# Side-chain changes in a minibinder against a MarR family regulator

The target was a MarR family transcriptional regulator from an unclassified Flavobacterium.

Target sequence: MKTQEPIKSQSKSSVNQKVLLNITHTKNLLKDGLSEILKHYNLSHEQFNILQLLRDLNGKPANMFTIQERMREKNSNATRLVDKLLLKNLVLRKVCDENRRKIEIFITKKGLTALKNTEYKVLHYEMKFAENMTLTEITQLNRLLEKYRNINN

Starting binder sequence: DDFSDEEIEAALRKIIKRAADDKDNEEAQFALQKIAYAAGKLEILDLPKLKGDADAVDEFAKALLNDPKGRKAVIKYLKQQ

Backbone model:
């Protein structure tokens, strides 16, 4: 008899649940806007992140292991993503002189230009979120988000 | 409204100098980013170049203040001080 009663289907969200919903909504808003910007440049988020990684190496190569390890999506296939970037001439692939089995990936000048143009539009979109925030507010938000996700201690 | 053109320019130049001279000055850097965003000039914000080049600072400050939204952002910053 106890198991036959329906579970109450509606309750008001707790404060903690509201925070989690707001984090999710904010993330989705950012992701949707970034996706629209990247679509104009025919880039996925993962391809954009690979270009950023390679740019941050200041002309030094990345091997495929490094690219795969730093992928933000664990299920991403770095080889397929790099192949698409190669087709667009945004990266190039060389065999390492020291170890012929080691593949090195470099960002091209075309890749650096595409990244620079795309990043400015990305930054512009991100500044919409901060436009009406004071320094105190944005600093406190960052500190609180770091505190909130600290669940491993 | 309550600030002369000279006061607005002086405030902006102070913000630029503080942001370029001290990369840990989060107030100055955040303020400058918001002003450059309002003026549509984020793409030319280059703190390393601004630190060592007075002509670059002059050119950047002029670009920001030639835009009414950039001028308004400086005024908004001043009102919050």

All structures and changes in binding described here were predicted by a computational model, and none was observed experimentally.

## Variant 1

Ala31 to Ile in binder helix 2 and Phe60 to Leu in helix 3 improved the modelled interface. The longer Ile31 just reached target Leu135, which alanine had not, and binder Tyr37 gained a hydrogen bond to target Glu131. Position 60 stayed off the interface. Added hydrophobic contact may have helped, though neither change was tested alone. This variant became the parent.

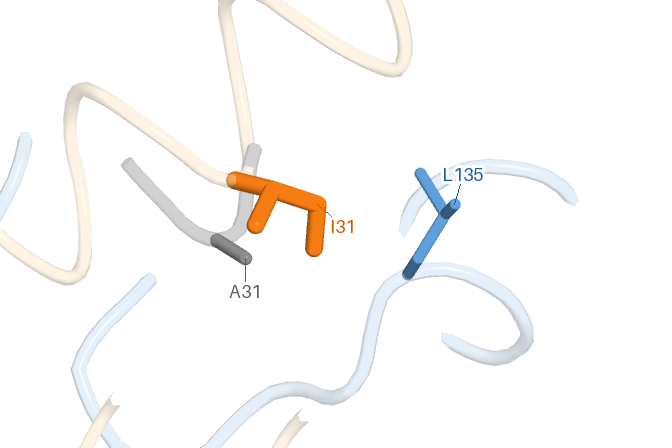
Ala31 to Ile beside target Leu135, with the old side chain gray, the new one orange and the target blue. Only one of the repeated predictions is pictured each time, with dashes for its possible hydrogen bonds; the description keeps to bonds found in a majority of the models.

## Variant 2

With Glu27 to Gln and Phe30 to Tyr in helix 2, plus Glu43 to Pro in the following loop, the design was less likely to bind, by the model. All three positions kept their packing partners, and Tyr30 added a hydrogen bond to the backbone of target Met133. However, binder Tyr37 lost its bond to target Glu131, a possible contributor. The parent was kept.

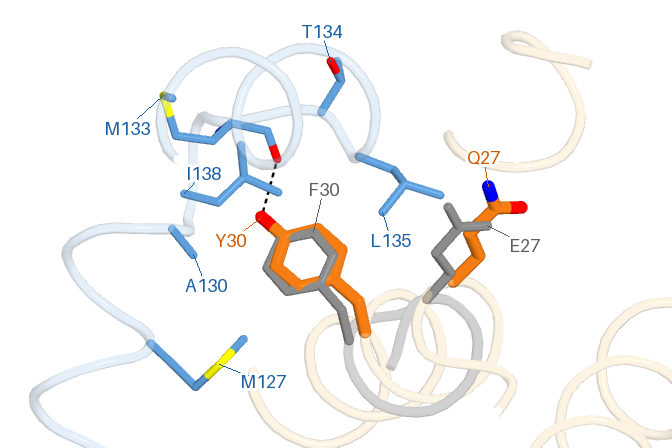
Phe30 to Tyr and Glu27 to Gln near target Ala130, Met133, Leu135 and Ile138.

## Variant 3

Glu43 to Pro alone made the modelled interface deteriorate, and the change was dropped. Both residues rested against target Tyr120, so the contacts did not explain the result. Proline restricts the backbone and lacks an amide hydrogen, which may have suited this loop poorly.

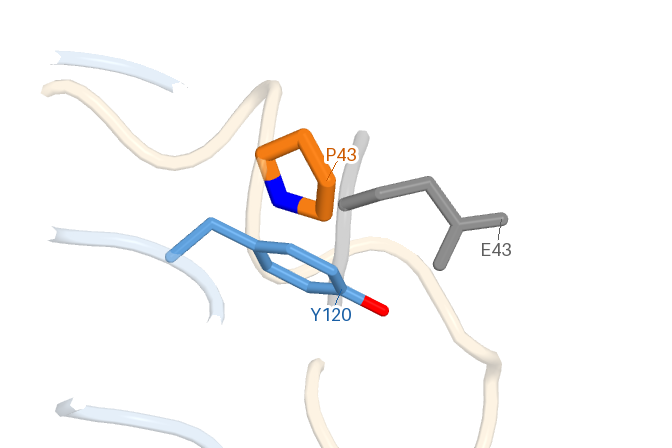
Glu43 to Pro beside target Tyr120.

## Variant 4

Phe30 to Asp, Ile31 to Leu and Lys34 to Asn, all in helix 2, left the design far less likely to bind, by the model. No reliable binding position emerged. In the parent, which was retained, Phe30 lay against target Ala130, Leu135 and Ile138, while Lys34 touched target Met127 and hydrogen-bonded to the Met133 backbone. A charge facing that hydrophobic patch and a shorter side chain at position 34 were both plausible causes.

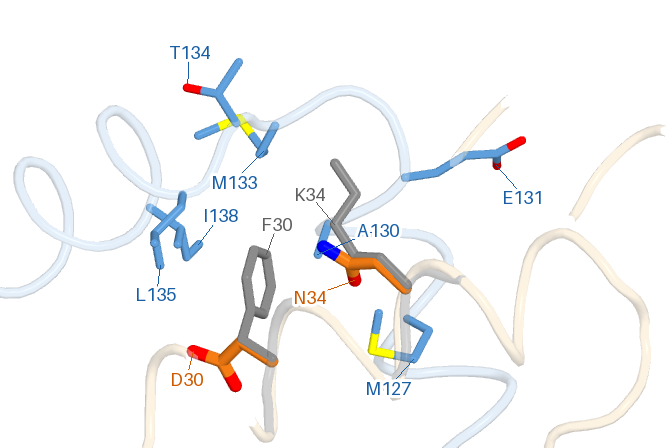
Phe30 to Asp and Lys34 to Asn, overlaid on the parent's pose, near target Met127, Met133, Leu135 and Ile138.

## Variant 5

Gln29 to Asn and Ile35 to Thr in helix 2, with Gln80 to Glu in helix 4, made binding more likely, by the model. Glu80 settled against target Thr134, which glutamine had only grazed, although binder Gln33 lost contact with target Met127. Positions 29 and 35 had no lasting target contact. Glu80 was thus the most direct candidate, but its effect was not isolated. All three changes were carried forward.

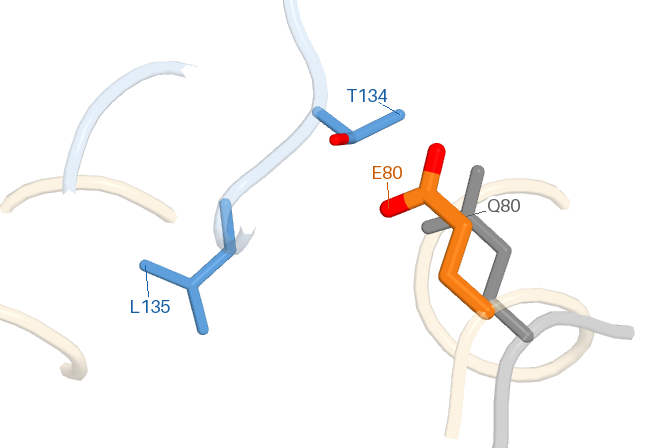
Gln80 to Glu beside target Thr134 and Leu135.

## Variant 6

After Glu27 to Gln, Phe30 to Leu and Tyr37 to Ile, the modelled interface deteriorated sharply, and the binder could not be placed with confidence. The parent's Glu27 had touched target Leu135, and its Tyr37, also in helix 2, had spanned target His124, Met127, Lys128 and Glu131. Smaller aliphatic side chains probably could not replace the two broad rings, and isoleucine had no hydroxyl to offer Glu131. The variant was discarded.

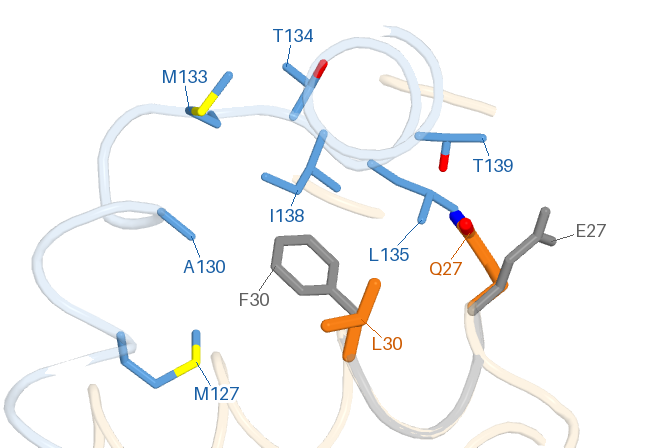
Phe30 to Leu and Glu27 to Gln, superimposed on the parent's pose, near target Ala130, Leu135 and Ile138.

## Variant 7

Arg18 to Lys in helix 1, with the reversions Thr35 to Ile and Glu80 to Gln, made the design less likely to bind, by the model. Positions 18 and 35 stayed clear of the target. Gln80 only brushed target Thr134, while binder Gln33 regained target Met127. This mirrored variant 5 and was consistent with a useful role for Glu80, Thr35 or both, which remained in the parent.

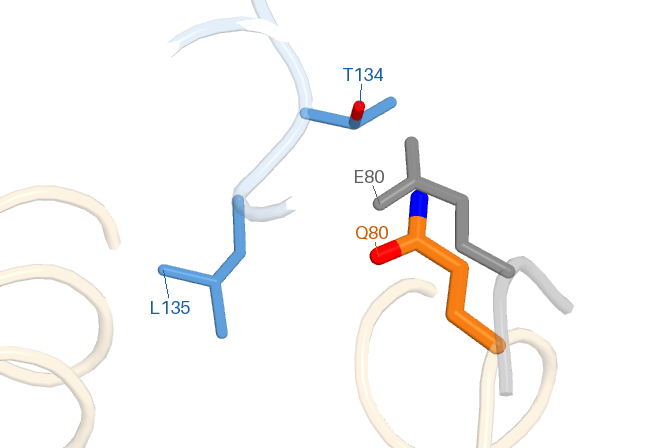
Glu80 to Gln next to target Thr134 and Leu135.

## Variant 8

When the loop changes Glu43 to Pro and Lys49 to Ala were combined, the modelled interface deteriorated. Pro43 reached target Leu123 as well as Tyr120, but binder Ile31 came away from target Leu135. Position 49 did not engage the target in either form. The altered loop may have shifted how the binder sat, and neither change was kept.

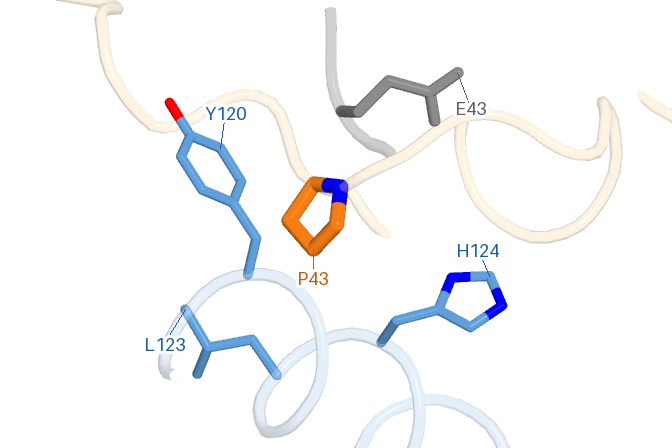
Glu43 to Pro near target Tyr120, Leu123 and His124, with the parent laid onto the variant's pose.

## Variant 9

Glu27 to Lys, Tyr37 to Gln and, in helix 4, Tyr77 to Arg made binding much less likely, by the model. The variant had no dependable pose and was set aside. It lacked the ring that had covered target His124, Met127 and Lys128, and it put positive charges where binder Glu27 and, faintly, Tyr77 had met hydrophobic target Leu135. Either could have contributed.

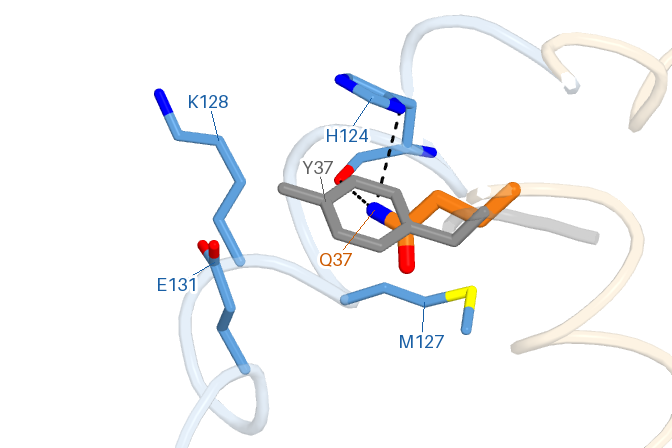
Tyr37 to Gln with target His124, Met127, Lys128 and Glu131.

## Variant 10

With Asn29 to Ser, Ile31 to Ala and Glu80 to Gln, the modelled interface deteriorated greatly. Ala31 no longer reached target Leu135, and Gln80 lost target Thr134. Position 29 remained out of contact, while binder Gln33 moved from target Leu123 to Met127. Releasing two neighbouring target residues at once may explain the size of the decline. The parent stood.

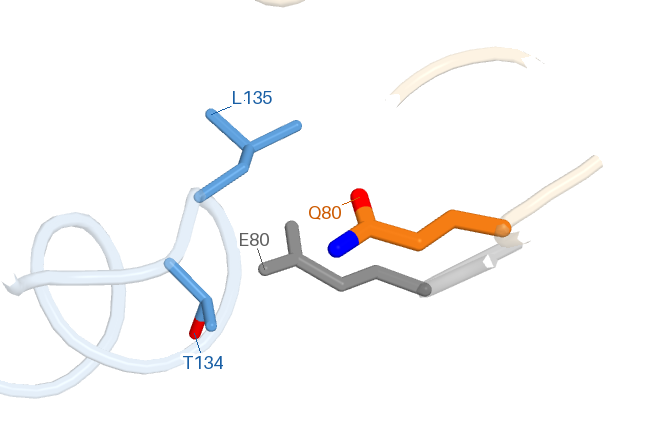
Glu80 to Gln near target Thr134 and Leu135.

## Variant 11

Gln33 to Tyr in helix 2, Leu42 to Tyr in the loop and Ala56 to Asp in helix 3 gave a design less likely to bind, by the model. Gln33 had rested on target Leu123, whereas Tyr33 merely skimmed Leu123 and Met127. Tyr42 kept leucine's partners, target Leu123 and His124, and position 56 had none. The larger rings apparently added bulk without improving the fit, though Asp56 might also have disturbed the binder's fold. Nothing was carried forward.

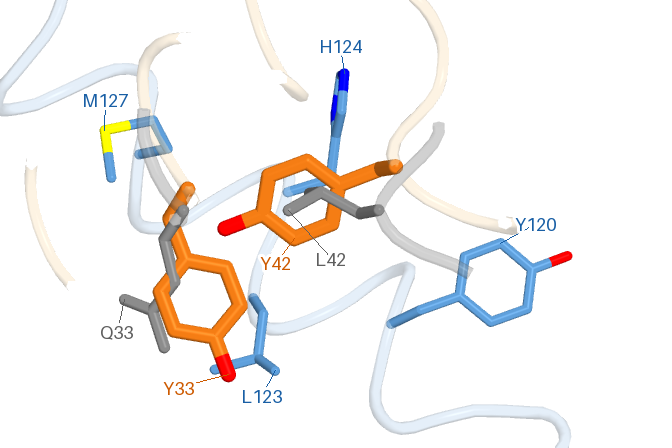
Leu42 to Tyr and Gln33 to Tyr among target Tyr120, Leu123, His124 and Met127.

## Variant 12

Gln33 to Leu, Tyr37 to Arg and Glu43 to Trp caused the modelled interface to deteriorate severely, and were rejected. The new contacts gave little sign of this. Leu33 touched target Leu123 and Met127, and Trp43 stayed on target Tyr120. Arg37 kept much of tyrosine's packing, formed a salt bridge with target Glu131 and hydrogen-bonded to the His124 backbone. Binder Phe30 gained target Met127, although Ile31 lost target Leu135. Perhaps a flexible arginine was a poor substitute for a rigid ring, even with a charged partner.

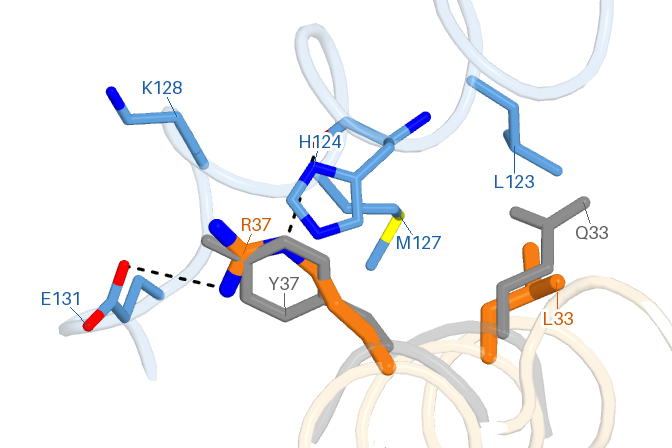
Tyr37 to Arg and Gln33 to Leu near target Leu123, His124, Met127 and Glu131.

## Variant 13

Glu43 to Pro, now tried alone on the parent from variant 5, again made binding less likely, by the model. Contact with target Tyr120 persisted. The repeat in a second background suggested a cost that the contacts did not reveal, and Glu43 was retained.

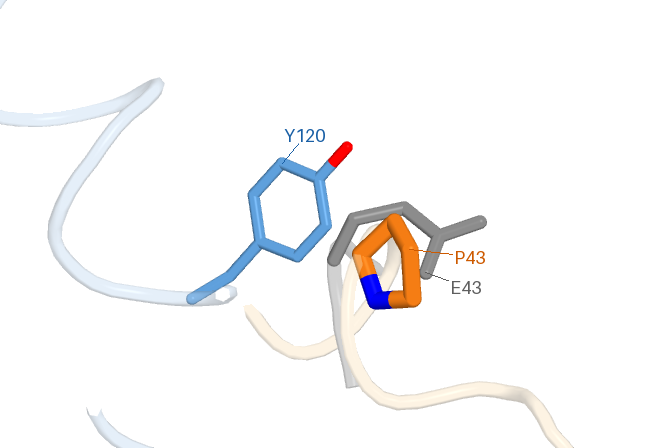
Glu43 to Pro next to target Tyr120.

## Variant 14

Leu42 to Ile left the modelled interface about as good as before. Ile42 kept target Leu123 and His124 and added Tyr120. Binder Asp46 formed a salt bridge with target Lys116, but binder Ile31 lost target Leu135. Gains at one end of the interface may have offset the loss at the other. The parent kept leucine.

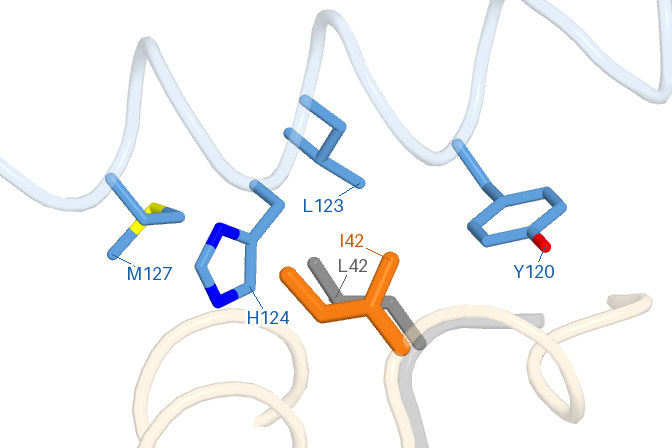
Leu42 to Ile among target Tyr120, Leu123, His124 and Met127.

## Variant 15

A variant carrying Gln33 to Met, Lys34 to Asn and Glu80 to Gly was far less likely to bind, by the model. Met33 added target Met127 to its Leu123 contact, but the short Asn34 hardly reached Met127 and lost the hydrogen bond to the target's Met133 backbone. Gly80 gave up target Thr134. Binder Phe30 traded target Ala130 for Thr134, while Ile31 and Tyr37 lost target Leu135 and Lys128, respectively. These scattered losses suggested a loosening along helix 2, and the variant was dropped.

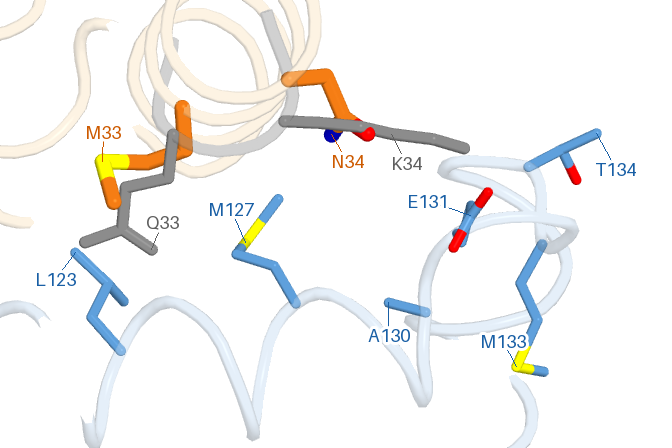
Lys34 to Asn and Gln33 to Met near target Leu123, Met127 and Met133.

## Variant 16

Lys76 to Glu in helix 4 improved the modelled interface. Neither residue made lasting contact with the target. One helical turn away, however, binder Glu80 gained hydrogen bonds to target Thr134 and to the backbone of Leu135 and Thr136. Lys76 may have drawn Glu80 toward itself, so that reversing the charge freed the carboxylate to face the target. This variant became the parent.

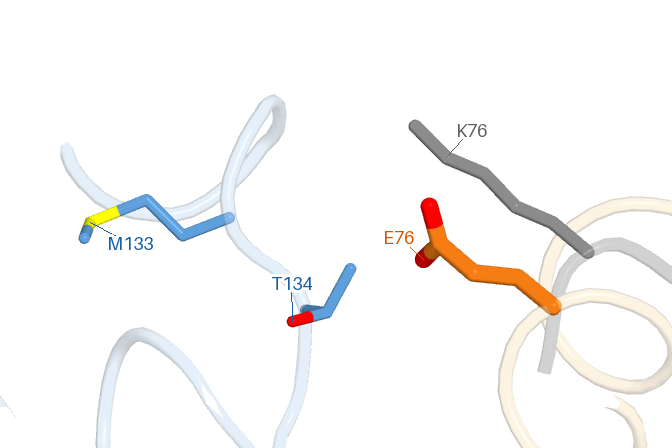
Lys76 to Glu with target Met133 and Thr134.

## Variant 17

After Glu43 to Gln, the design was about as likely to bind as the parent, by the model, and the change was not adopted. Glutamine lay against target Tyr120 as glutamate had. The negative charge therefore seemed dispensable, supporting the idea that proline's cost came from its shape or backbone restraint.

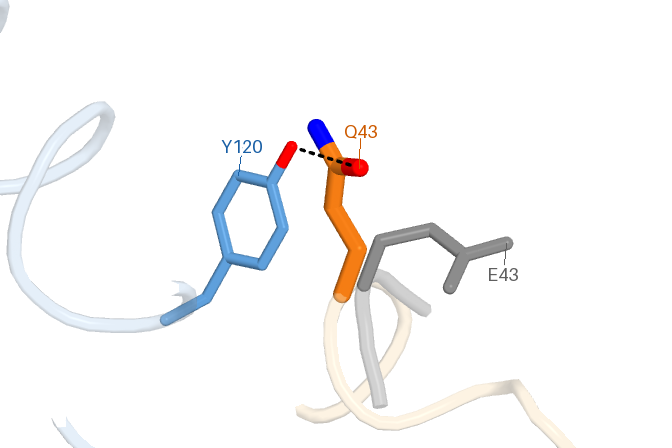
Glu43 to Gln beside target Tyr120.

## Variant 18

With Phe30 to Val, Leu42 to Gly and Glu76 to Val, the modelled interface deteriorated drastically, leaving no trustworthy pose. Val30 offered less surface to target Ala130, Leu135 and Ile138, and Gly42 had no side chain for target Leu123 and His124. Val76 may also have undone the indirect support for binder Glu80. These effects could not be separated, and the parent was kept.

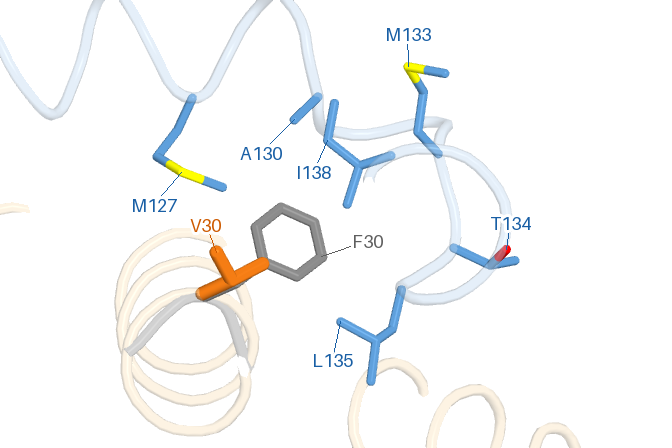
Phe30 to Val, overlaid on the parent's pose, near target Ala130, Leu135 and Ile138.

## The final design and what the target favored

Variant 16 was the best overall and was far more likely to bind than the starting design, by the model. It carried Gln29 to Asn, Ala31 to Ile, Ile35 to Thr, Phe60 to Leu, Lys76 to Glu and Gln80 to Glu.

Final binder sequence: DDFSDEEIEAALRKIIKRAADDKDNEEANFILQKTAYAAGKLEILDLPKLKGDADAVDELAKALLNDPKGRKAVIEYLKEQ

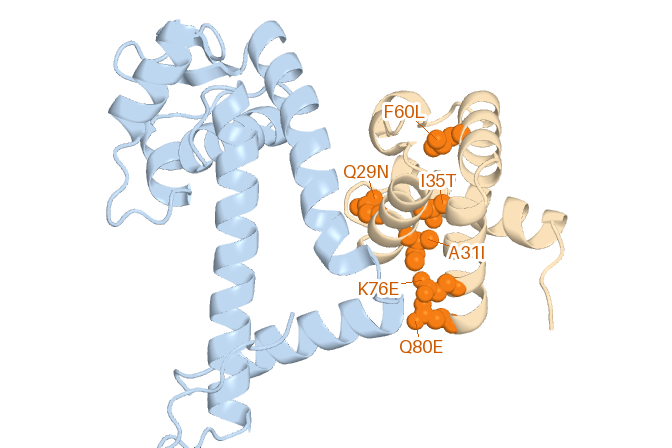
The final complex, with the target pale blue, the binder pale orange and the side chains that differ from the start as orange spheres.

The predictions favored two aromatic residues on binder helix 2: Phe30 against target Ala130, Leu135 and Ile138, and Tyr37 across target His124, Met127 and Lys128, hydrogen-bonded to Glu131. Between them, the long Lys34 lay along target Met127 and Glu131 and reached the Met133 backbone. Hydrophobic Ile31 joined binder Glu27 and Tyr77 around target Leu135, and binder Gln33 covered target Leu123. These positions were only changed in combinations, so their individual preferences remained inferences.

At the edges, the predictions favored glutamate at binder position 80, bonding to the target from Thr134 to Thr136, with glutamate rather than lysine nearby at 76. The binder's loop accepted leucine or isoleucine at 42, against target Leu123 and His124, and glutamate or glutamine at 43, against target Tyr120. The predictions disfavored proline at 43, along with combinations that removed either helix 2 ring, shortened Lys34 or gave up Glu80, even when new contacts appeared in exchange.